Nanobody designs against a DUF3606 domain-containing protein from Xanthomonadales

Target sequence: MNERRTVVSPLRMPAQSTDRIDLSSHWELTYWATQWGVSPEQIVRAVASVGTNLRLVRRECAAVRSLRV

Starting nanobody, numbered sequentially along the chain: QVQLQESGGGLVQPGGSLRLSCAASGTTISPNAWGWYRQAPGKERELVASIVGDWLIIYAESVEGRFTISRDNVKNTLYLQMNSLKPEDTAMYYCRDLSRESWGQGTQVTVSS

This is the structural model for those sequences.
């Protein structure tokens, strides 16, 4: 299938992004959902399970995604 | 410091209804992400319902259509309306700010004939 050939986004993380995900930011949730190939709902469920640590949330979402593959 | 107080639990017959409340101090219910969890004896705590800002509400599959999460920003209170209660809904219910490690003391819901 077609490879996507897009201009690479800036190296910067979201402005409020450090080691925690900000659930009050609809934009930040949408950003990470897109980057990780999941839905905002899946991110919220992951936070509910493992807290707001970005690495743990990403790992939790990746585990769910790999079960679908 | 955040303080959370759940209330509204009790003993109810199958098919009954209860409304849980979570009063918060030291934080605001809106615009944060909030949720209700439950823990039955011998089981892990599970997310029951969550409300995120004004754009996302999530329910566990087992309660969808029977439970409704809501908030009152004036009273700074989170609610869980529980209808059509079943024995398997028996658990300690907790509210939580998902953006923080804040937990309430819990309120017991027992569904038994």
């Amino acid at each position: 299938m077609n490879e996507r050939r897009t201009v690479v986004s800036p190296l910067r993380m979201p402005a409020q992004s450090t080691d925690r995900i900000d659930l009050s930011s609809h934009w930040e949730l949408t950003y990470w959902a897109t980057q990780w190939g999941v839905s905002p709902e899946q991110i919220v469920r992951a936070v509910a399970s493992v807290g707001t640590n970005l690495r743990l949330v990403r790992r939790e979402c990746a585990a769910v995604r790999s079960l679908r593959v | 410091q955040v303080q959370l107080q759940e209330s509204g639990g009790g003993l109810v017959q199958p098919g009954g209804s209860l409304r849980l409340s979570c009063a918060a101090s030291g934080t605001t219910i809106s615009p944060n992400a909030w949720g209700w969890y439950r823990q039955a004896p011998g089981k892990e705590r599970e997310l029951v319902a969550s409300i995120v800002g004004d754009w996302l509400i999530i329910y566990a599959e087992s309660v969808e259509g029977r439970f409704t999460i809501s908030r009152d920003n004036v009273k700074n209170t989170l609610y869980l309306q529980m209808n059509s209660l079943k024995p398997e809904d028996t658990a300690m219910y907790y509210c939580r700010d998902l953006s923080r490690e804040s937990w309430g003391q819990g309120t017991q819901v027992t569904v038994s004939s």

Every structure and binding outcome here is a computed prediction, and none has been measured.

1. The first design changes the nanobody's Ile58 to Pro, Tyr59 to Trp and Leu98 to Tyr. In CDR2, Ile58 rests against the target's Glu41, Val44 and Arg45, and Tyr59 makes a backbone hydrogen bond to Arg45; in CDR3, Leu98 meets target Leu23. What these substitutions produce is much weaker predicted binding. No reliable pose emerges, though proline could plausibly distort the backbone beside that hydrogen bond.

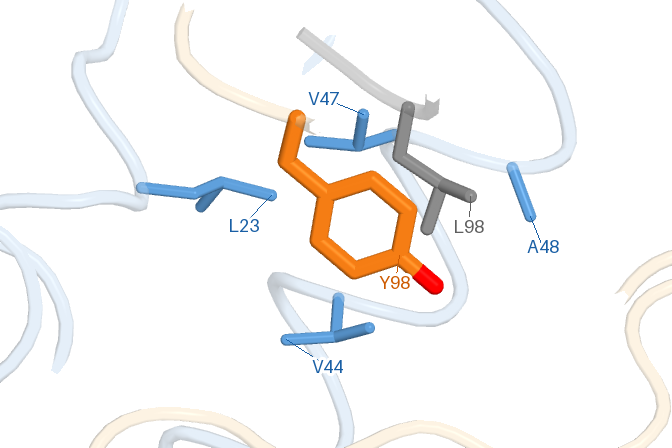
Leu98 to Tyr near Leu23, Val44, Val47 and Ala48, with the old side chain gray, the new one orange and target residues blue. The close-ups each come from a single predicted structure, whose polar contacts are dashed; the text goes by what most predictions agree on, which may be fewer bonds.

2. Ser50 to Arg in CDR2 comes with Ser99 to His in CDR3. The first serine grazes target Val44, the second target Leu23 and Thr52. Next to the current lead, still the starting design, this variant is predicted to bind far worse. Its placement is uncertain, but a long, charged arginine seems a poor neighbor for a valine.

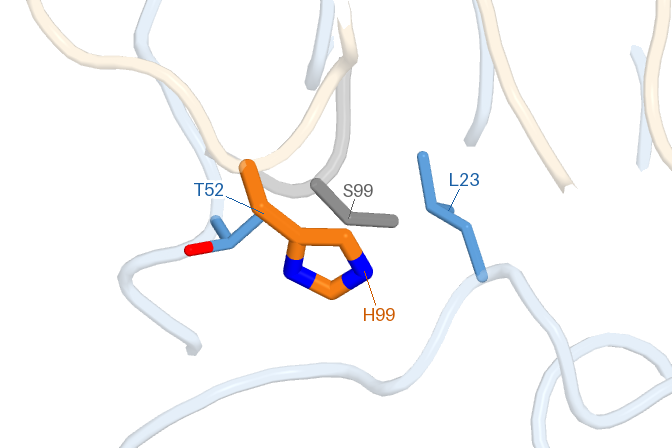
Ser99 to His, overlaid on the earlier design's pose, with target Leu23 and Thr52.

3. Ile58 to Phe, Tyr59 to His and Leu98 to Tyr revisit the positions facing the target's Glu41–Arg45 stretch and Leu23. Following these substitutions, the modelled complex shows essentially unchanged binding, and the lead stays. Phe58 keeps the isoleucine's partners, Tyr98 reaches target Leu23, Val44 and Ala48, Asn32 meets target Ser24, and Glu101 pairs with target Arg20. Against that, the hydrogen bond at 59 goes and Trp55 leaves target Pro40, so gains and losses may cancel. Since Tyr98 is tolerated here, Pro58 or Trp59 is the likelier trouble in design 1.

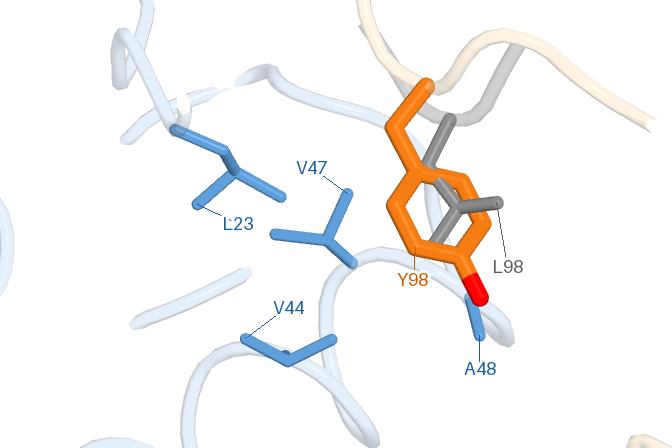
Leu98 to Tyr with target Leu23, Val44, Val47 and Ala48.

4. Next come Trp55 to Tyr, Tyr59 to Glu and Leu98 to Thr. Trp55, in CDR2, covers target His26, Leu29 and Pro40, while the other two engage target Arg45 and Leu23. Versus the current lead, the design is expected to bind worse. There is no dependable pose to read, although all three changes add polarity, which may suit this rather greasy surface poorly.

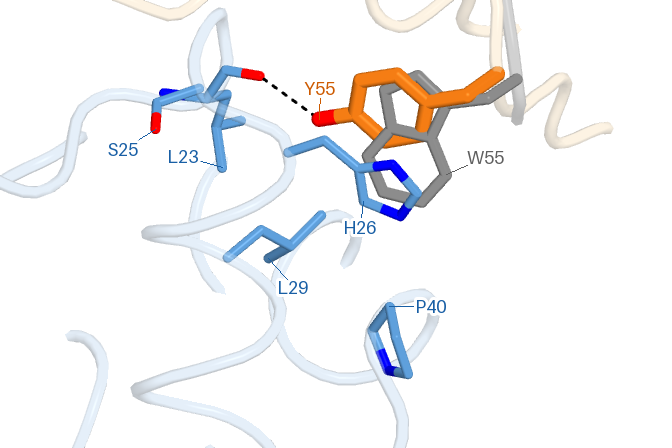
Trp55 to Tyr with target Leu23, Ser25, His26, Leu29 and Pro40.

5. Trp55 to Leu and Leu98 to Ile alter the contacts with target His26, Leu29, Pro40 and Leu23 while staying hydrophobic. The pair produces weaker predicted binding, again without a settled pose. Hydrophobicity alone seems insufficient: either the ring at 55 or the shape of the leucine at 98 may matter.

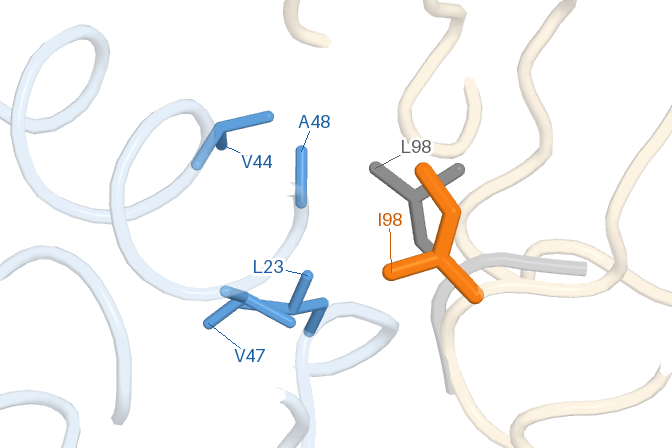
Leu98 to Ile with target Leu23, Val44, Val47 and Ala48.

6. This design combines Trp34 to Phe, Trp55 to Phe and Ile58 to Val. Trp34, in CDR1, has no regular target partner; Trp55 lies over target His26, Leu29 and Pro40, and Ile58 over Glu41, Val44 and Arg45. Next to the current lead, it is predicted to bind better, and all three substitutions carry forward. Phe55 sits against target Ser24 and His26, Val58 retains all three partners, and the nanobody's Val52 gains target Leu23. Smaller side chains may let CDR2 settle more snugly, though no single change can be credited.

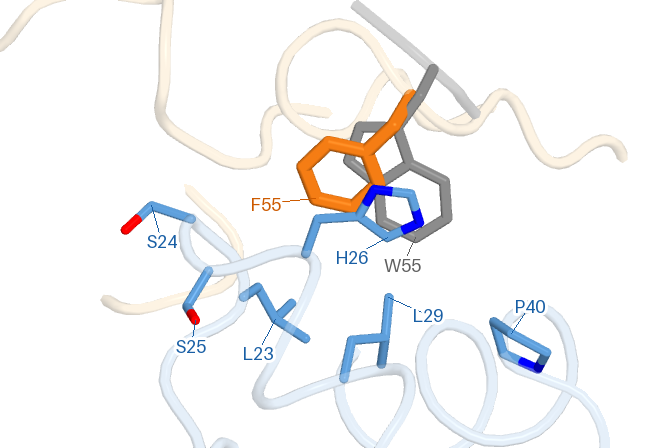
Trp55 to Phe with target Leu23, Ser24, Ser25, His26, Leu29 and Pro40.

7. The substitutions are Ile29 to Val and Pro31 to Gly in CDR1, Asp54 to Asn in CDR2, and Ser99 to Asn. Ile29 and Asp54 make no consistent contact, Pro31 brushes target Ser24, and Ser99 brushes target Thr52. Following these changes, the complex shows improved predicted binding and becomes the current lead. Asn99 hydrogen-bonds to target Asp22 and the Leu23 backbone, while Glu101 forms a salt bridge with target Arg20 and hydrogen bonds to Thr52. An amide reaching the loop's polar groups is an attractive explanation, but the other three changes could contribute indirectly.

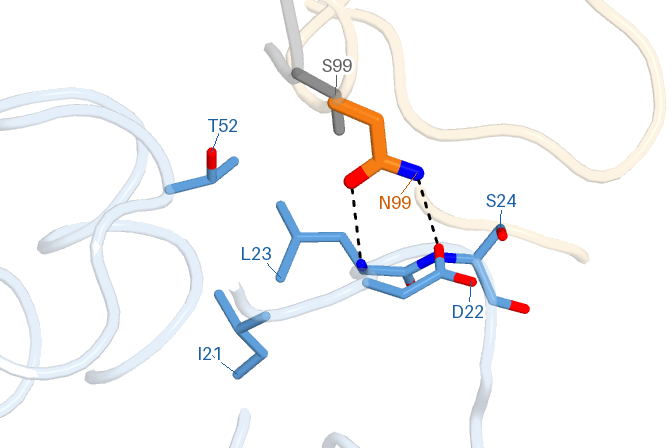
Ser99 to Asn with target Ile21, Asp22, Leu23, Ser24 and Thr52.

8. Ser50 to Ala removes a hydroxyl near target Val44, and Asn99 to Gln lengthens the amide bonded to target Asp22 and Leu23. Versus the current lead, this design binds better in the prediction and replaces it. Gln99 hydrogen-bonds to the backbone of target Ile21 and Leu23. Ala50 still only skims Val44, but Leu56 adds target Glu41 and Val44, while Leu98 loosens from Leu23. The longer reach at 99, the less polar residue at 50, or both may help.

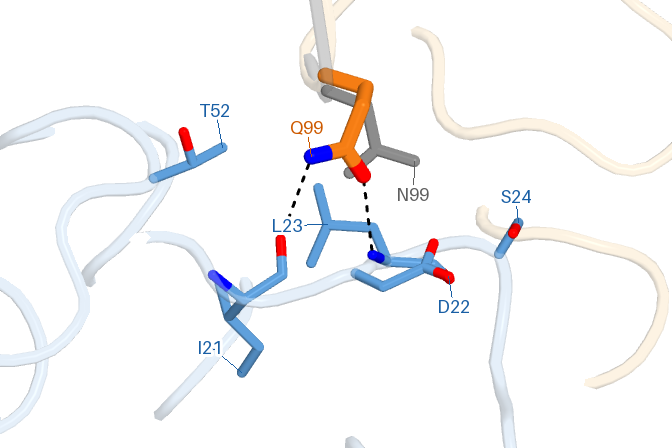
Asn99 to Gln with target Ile21, Asp22, Leu23, Ser24 and Thr52.

9. Ala50 to Trp and Leu56 to Tyr accompany Arg96 to Met in CDR3. Ala50 is near target Val44, Leu56 lies against Pro40, Glu41 and Val44, and Arg96 just reaches Val47 and Ala48. The result is much weaker predicted binding, with no trustworthy pose. Two new rings may crowd the target helix; as with arginine earlier, bulk at 50 is suspect.

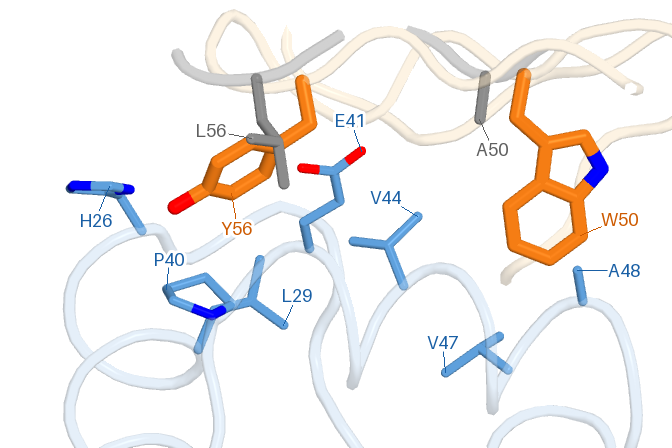
Leu56 to Tyr and Ala50 to Trp, with target residues including Pro40, Glu41 and Val44.

10. Here the changes are Asn32 to Ser in CDR1, Phe55 to Leu and Glu101 to Asp. Asn32 grazes target Ser24, Phe55 now lies on His26 and Leu29, and Glu101 holds Arg20 and Thr52. Next to the current lead, the variant is expected to bind worse. Ser32 and Asp101 lose touch with the target and Leu55 only skims His26, although Leu98 gains target Ala48. Leucine probably lacks the ring's broad face, and aspartate the glutamate's reach.

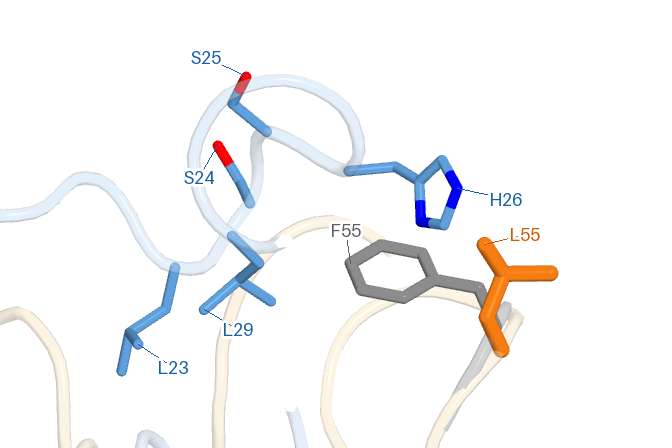
Phe55 to Leu with target Leu23, Ser24, Ser25, His26 and Leu29.

11. Gly31 to Ser, near target Ser24, joins Ala50 to Ser, Val58 to Ile and Gln99 to Ser. Those three restore starting residues by target Val44, the Glu41–Arg45 stretch and the Ile21–Leu23 backbone. Following these substitutions, modelled binding is greatly impaired. Contacts at 31, 50 and 58 look the same, but Ser99 loses the hydrogen bonds, Leu56 leaves target Glu41 and the Arg20 salt bridge breaks, while Leu98 regains target Leu23. Serine is probably too short to anchor CDR3.

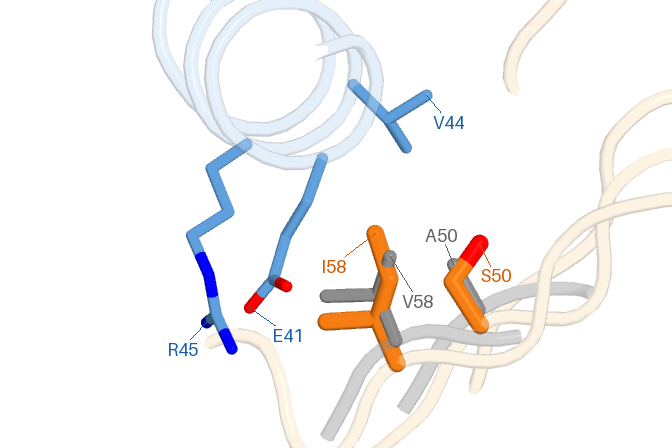
Val58 to Ile and Ala50 to Ser with target Glu41, Val44 and Arg45.

12. Ala33 to Gly in CDR1 removes a methyl resting on target Leu23, Phe55 to Met replaces the ring on His26 and Leu29, and Tyr59 to Phe alters the residue bonded to Arg45. Versus the current lead, the design is predicted to bind worse. Phe59 keeps the backbone hydrogen bond, which needs no hydroxyl. Gly33 hardly reaches Leu23 and Met55 disengages, so lost packing is the likely cost.

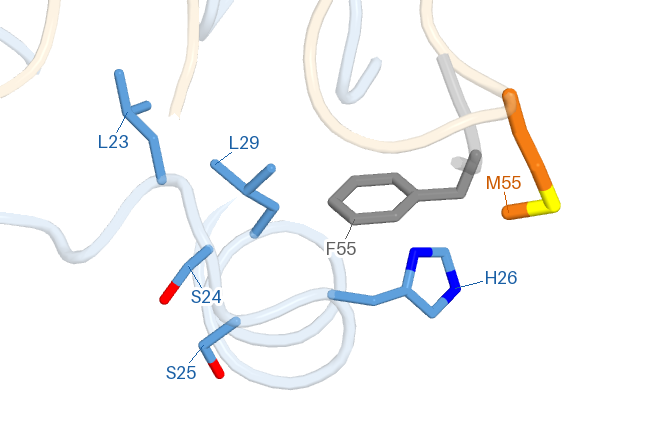
Phe55 to Met with target Leu23, Ser24, Ser25, His26 and Leu29.

13. Ala33 to Met and Glu101 to Trp enlarge the residues facing target Leu23 and target Arg20 and Thr52, respectively. What they produce is far weaker predicted binding. Met33 reaches target Leu23 and Val44, and Trp101 trades its polar bonds for contact with target Val50 and Gly51. The extra bulk may disturb the fit despite adding neighbors.

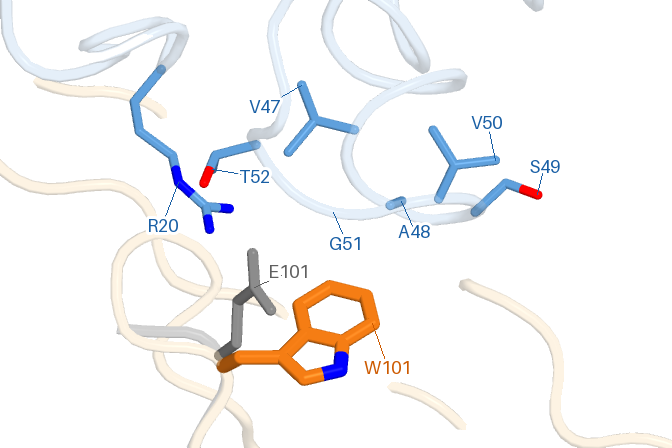
Glu101 to Trp with target Arg20 and the stretch from Val47 to Thr52.

14. Gln99 to Asn shortens the link to the target's Ile21 and Leu23 backbone, and Glu101 to Gly removes the side chain holding Arg20 and Thr52. Next to the current lead, the variant is predicted to bind about equally well and is not carried forward. Gly101 contacts nothing, but Asn99 hydrogen-bonds to target Asp22, Ser24 and the Leu23 backbone, Asn32 bonds to Ser24, and Leu98 returns to Leu23. These gains may compensate, so losing the salt bridge need not by itself explain designs 10, 11 and 13.

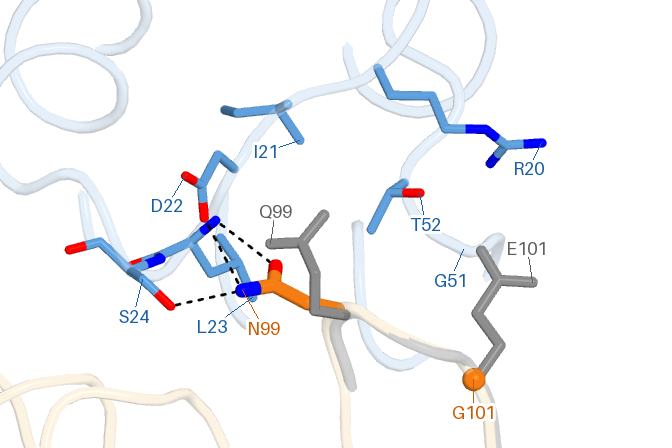
Gln99 to Asn and Glu101 to Gly with target Arg20 to Ser24, Gly51 and Thr52.

15. Gly31 to Asp and Leu98 to Arg put charges where glycine brushes target Ser24 and leucine brushes Leu23, Val47 and Thr52. Following this pair, the complex shows severely impaired predicted binding and no well-defined pose. Burying arginine among mostly nonpolar groups could be costly, though Asp31 may share the blame.

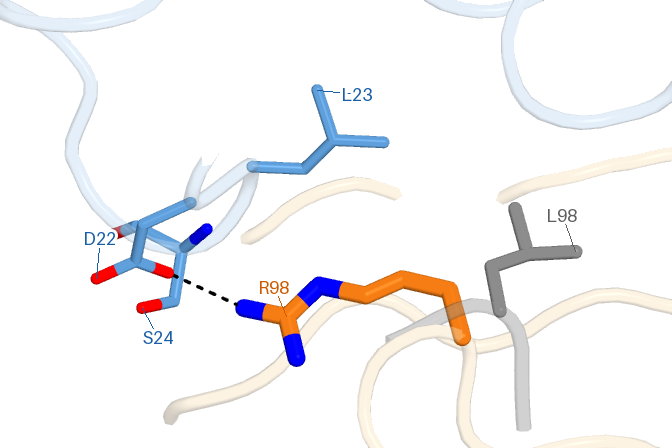
Leu98 to Arg with target Asp22, Leu23 and Ser24.

16. Leu56 to Met and Arg96 to Lys replace one residue lying on target Pro40, Glu41 and Val44 and another at the edge of Val47 and Ala48. Versus the current lead, computed binding is about the same, and the lead stands. Met56 keeps all three partners, Lys96 has none, and Val58 slips off Val44. A flexible hydrophobic chain apparently substitutes adequately at 56.

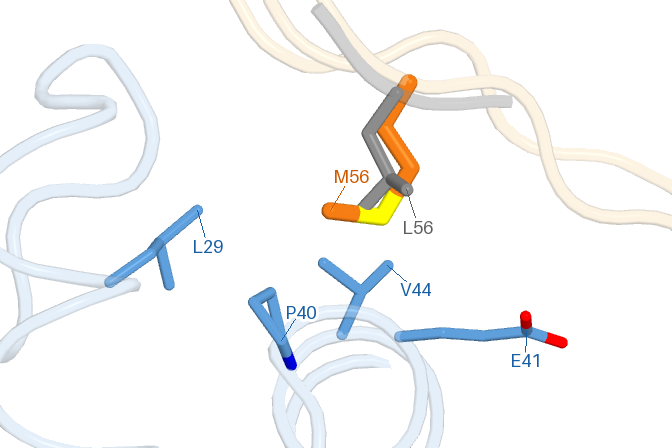
Leu56 to Met with target Leu29, Pro40, Glu41 and Val44.

17. Ala33 to Phe enlarges the contact with target Leu23, and Gln99 to Arg replaces the amide bonded to the Ile21 and Leu23 backbone. The outcome is much weaker predicted binding. Phe33 spreads over target Leu23, Val44 and Val47, and Leu98 gains Ala48, but Arg99 only grazes Asp22 and Ser24. Crowding at 33, the lost hydrogen bonds, or both could be responsible.

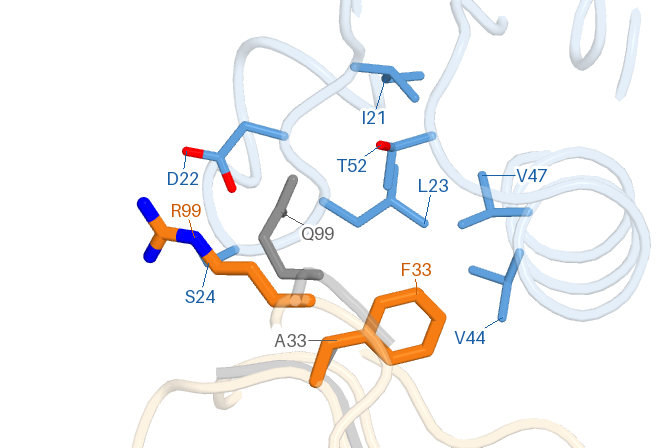
Gln99 to Arg and Ala33 to Phe, with target residues including Ile21, Asp22, Leu23, Val44 and Val47.

Design 8 is the best overall, with a confidently modelled interface and far better predicted binding than the start. It carries Val29, Gly31, Phe34, Ala50, Asn54, Phe55, Val58 and Gln99.

Its sequence is: QVQLQESGGGLVQPGGSLRLSCAASGTTVSGNAFGWYRQAPGKERELVAAIVGNFLIVYAESVEGRFTISRDNVKNTLYLQMNSLKPEDTAMYYCRDLQRESWGQGTQVTVSS

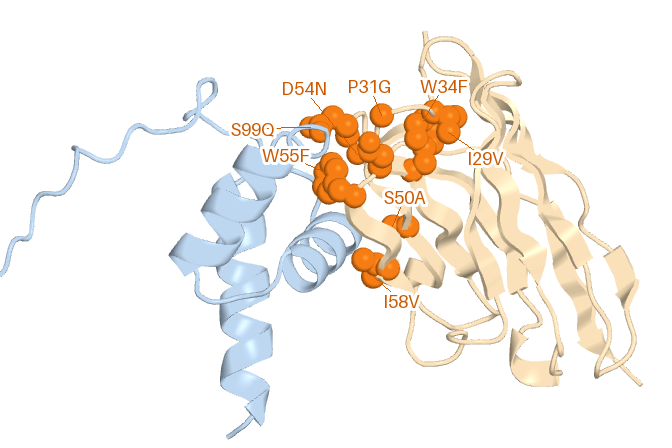
The final complex, with the target pale blue, the nanobody pale orange and side chains that differ from the start as orange spheres.

The predictions favor a compact hydrophobic face against the target's Leu23 and its helix from Pro40 to Ala48. On the nanobody, that means alanine at 33, a small residue at 50, Val52, leucine or methionine at 56, and valine at 58, with phenylalanine at 55 against target His26 and Leu29. Framework Tyr37 and Leu47, never varied, hold target Ala48, and position 59 makes a backbone hydrogen bond to target Arg45.

At the polar edge, they favor glutamine or asparagine at 99, bonded to the target's Ile21–Ser24 loop. Glu101 adds links to target Arg20 and Thr52 but appears dispensable alongside Asn99. They disfavor bulk at 33 and 50, glycine at 33, leucine, methionine or tyrosine at 55, proline at 58, and arginine at 98 or 99, though each was tried only alongside other substitutions.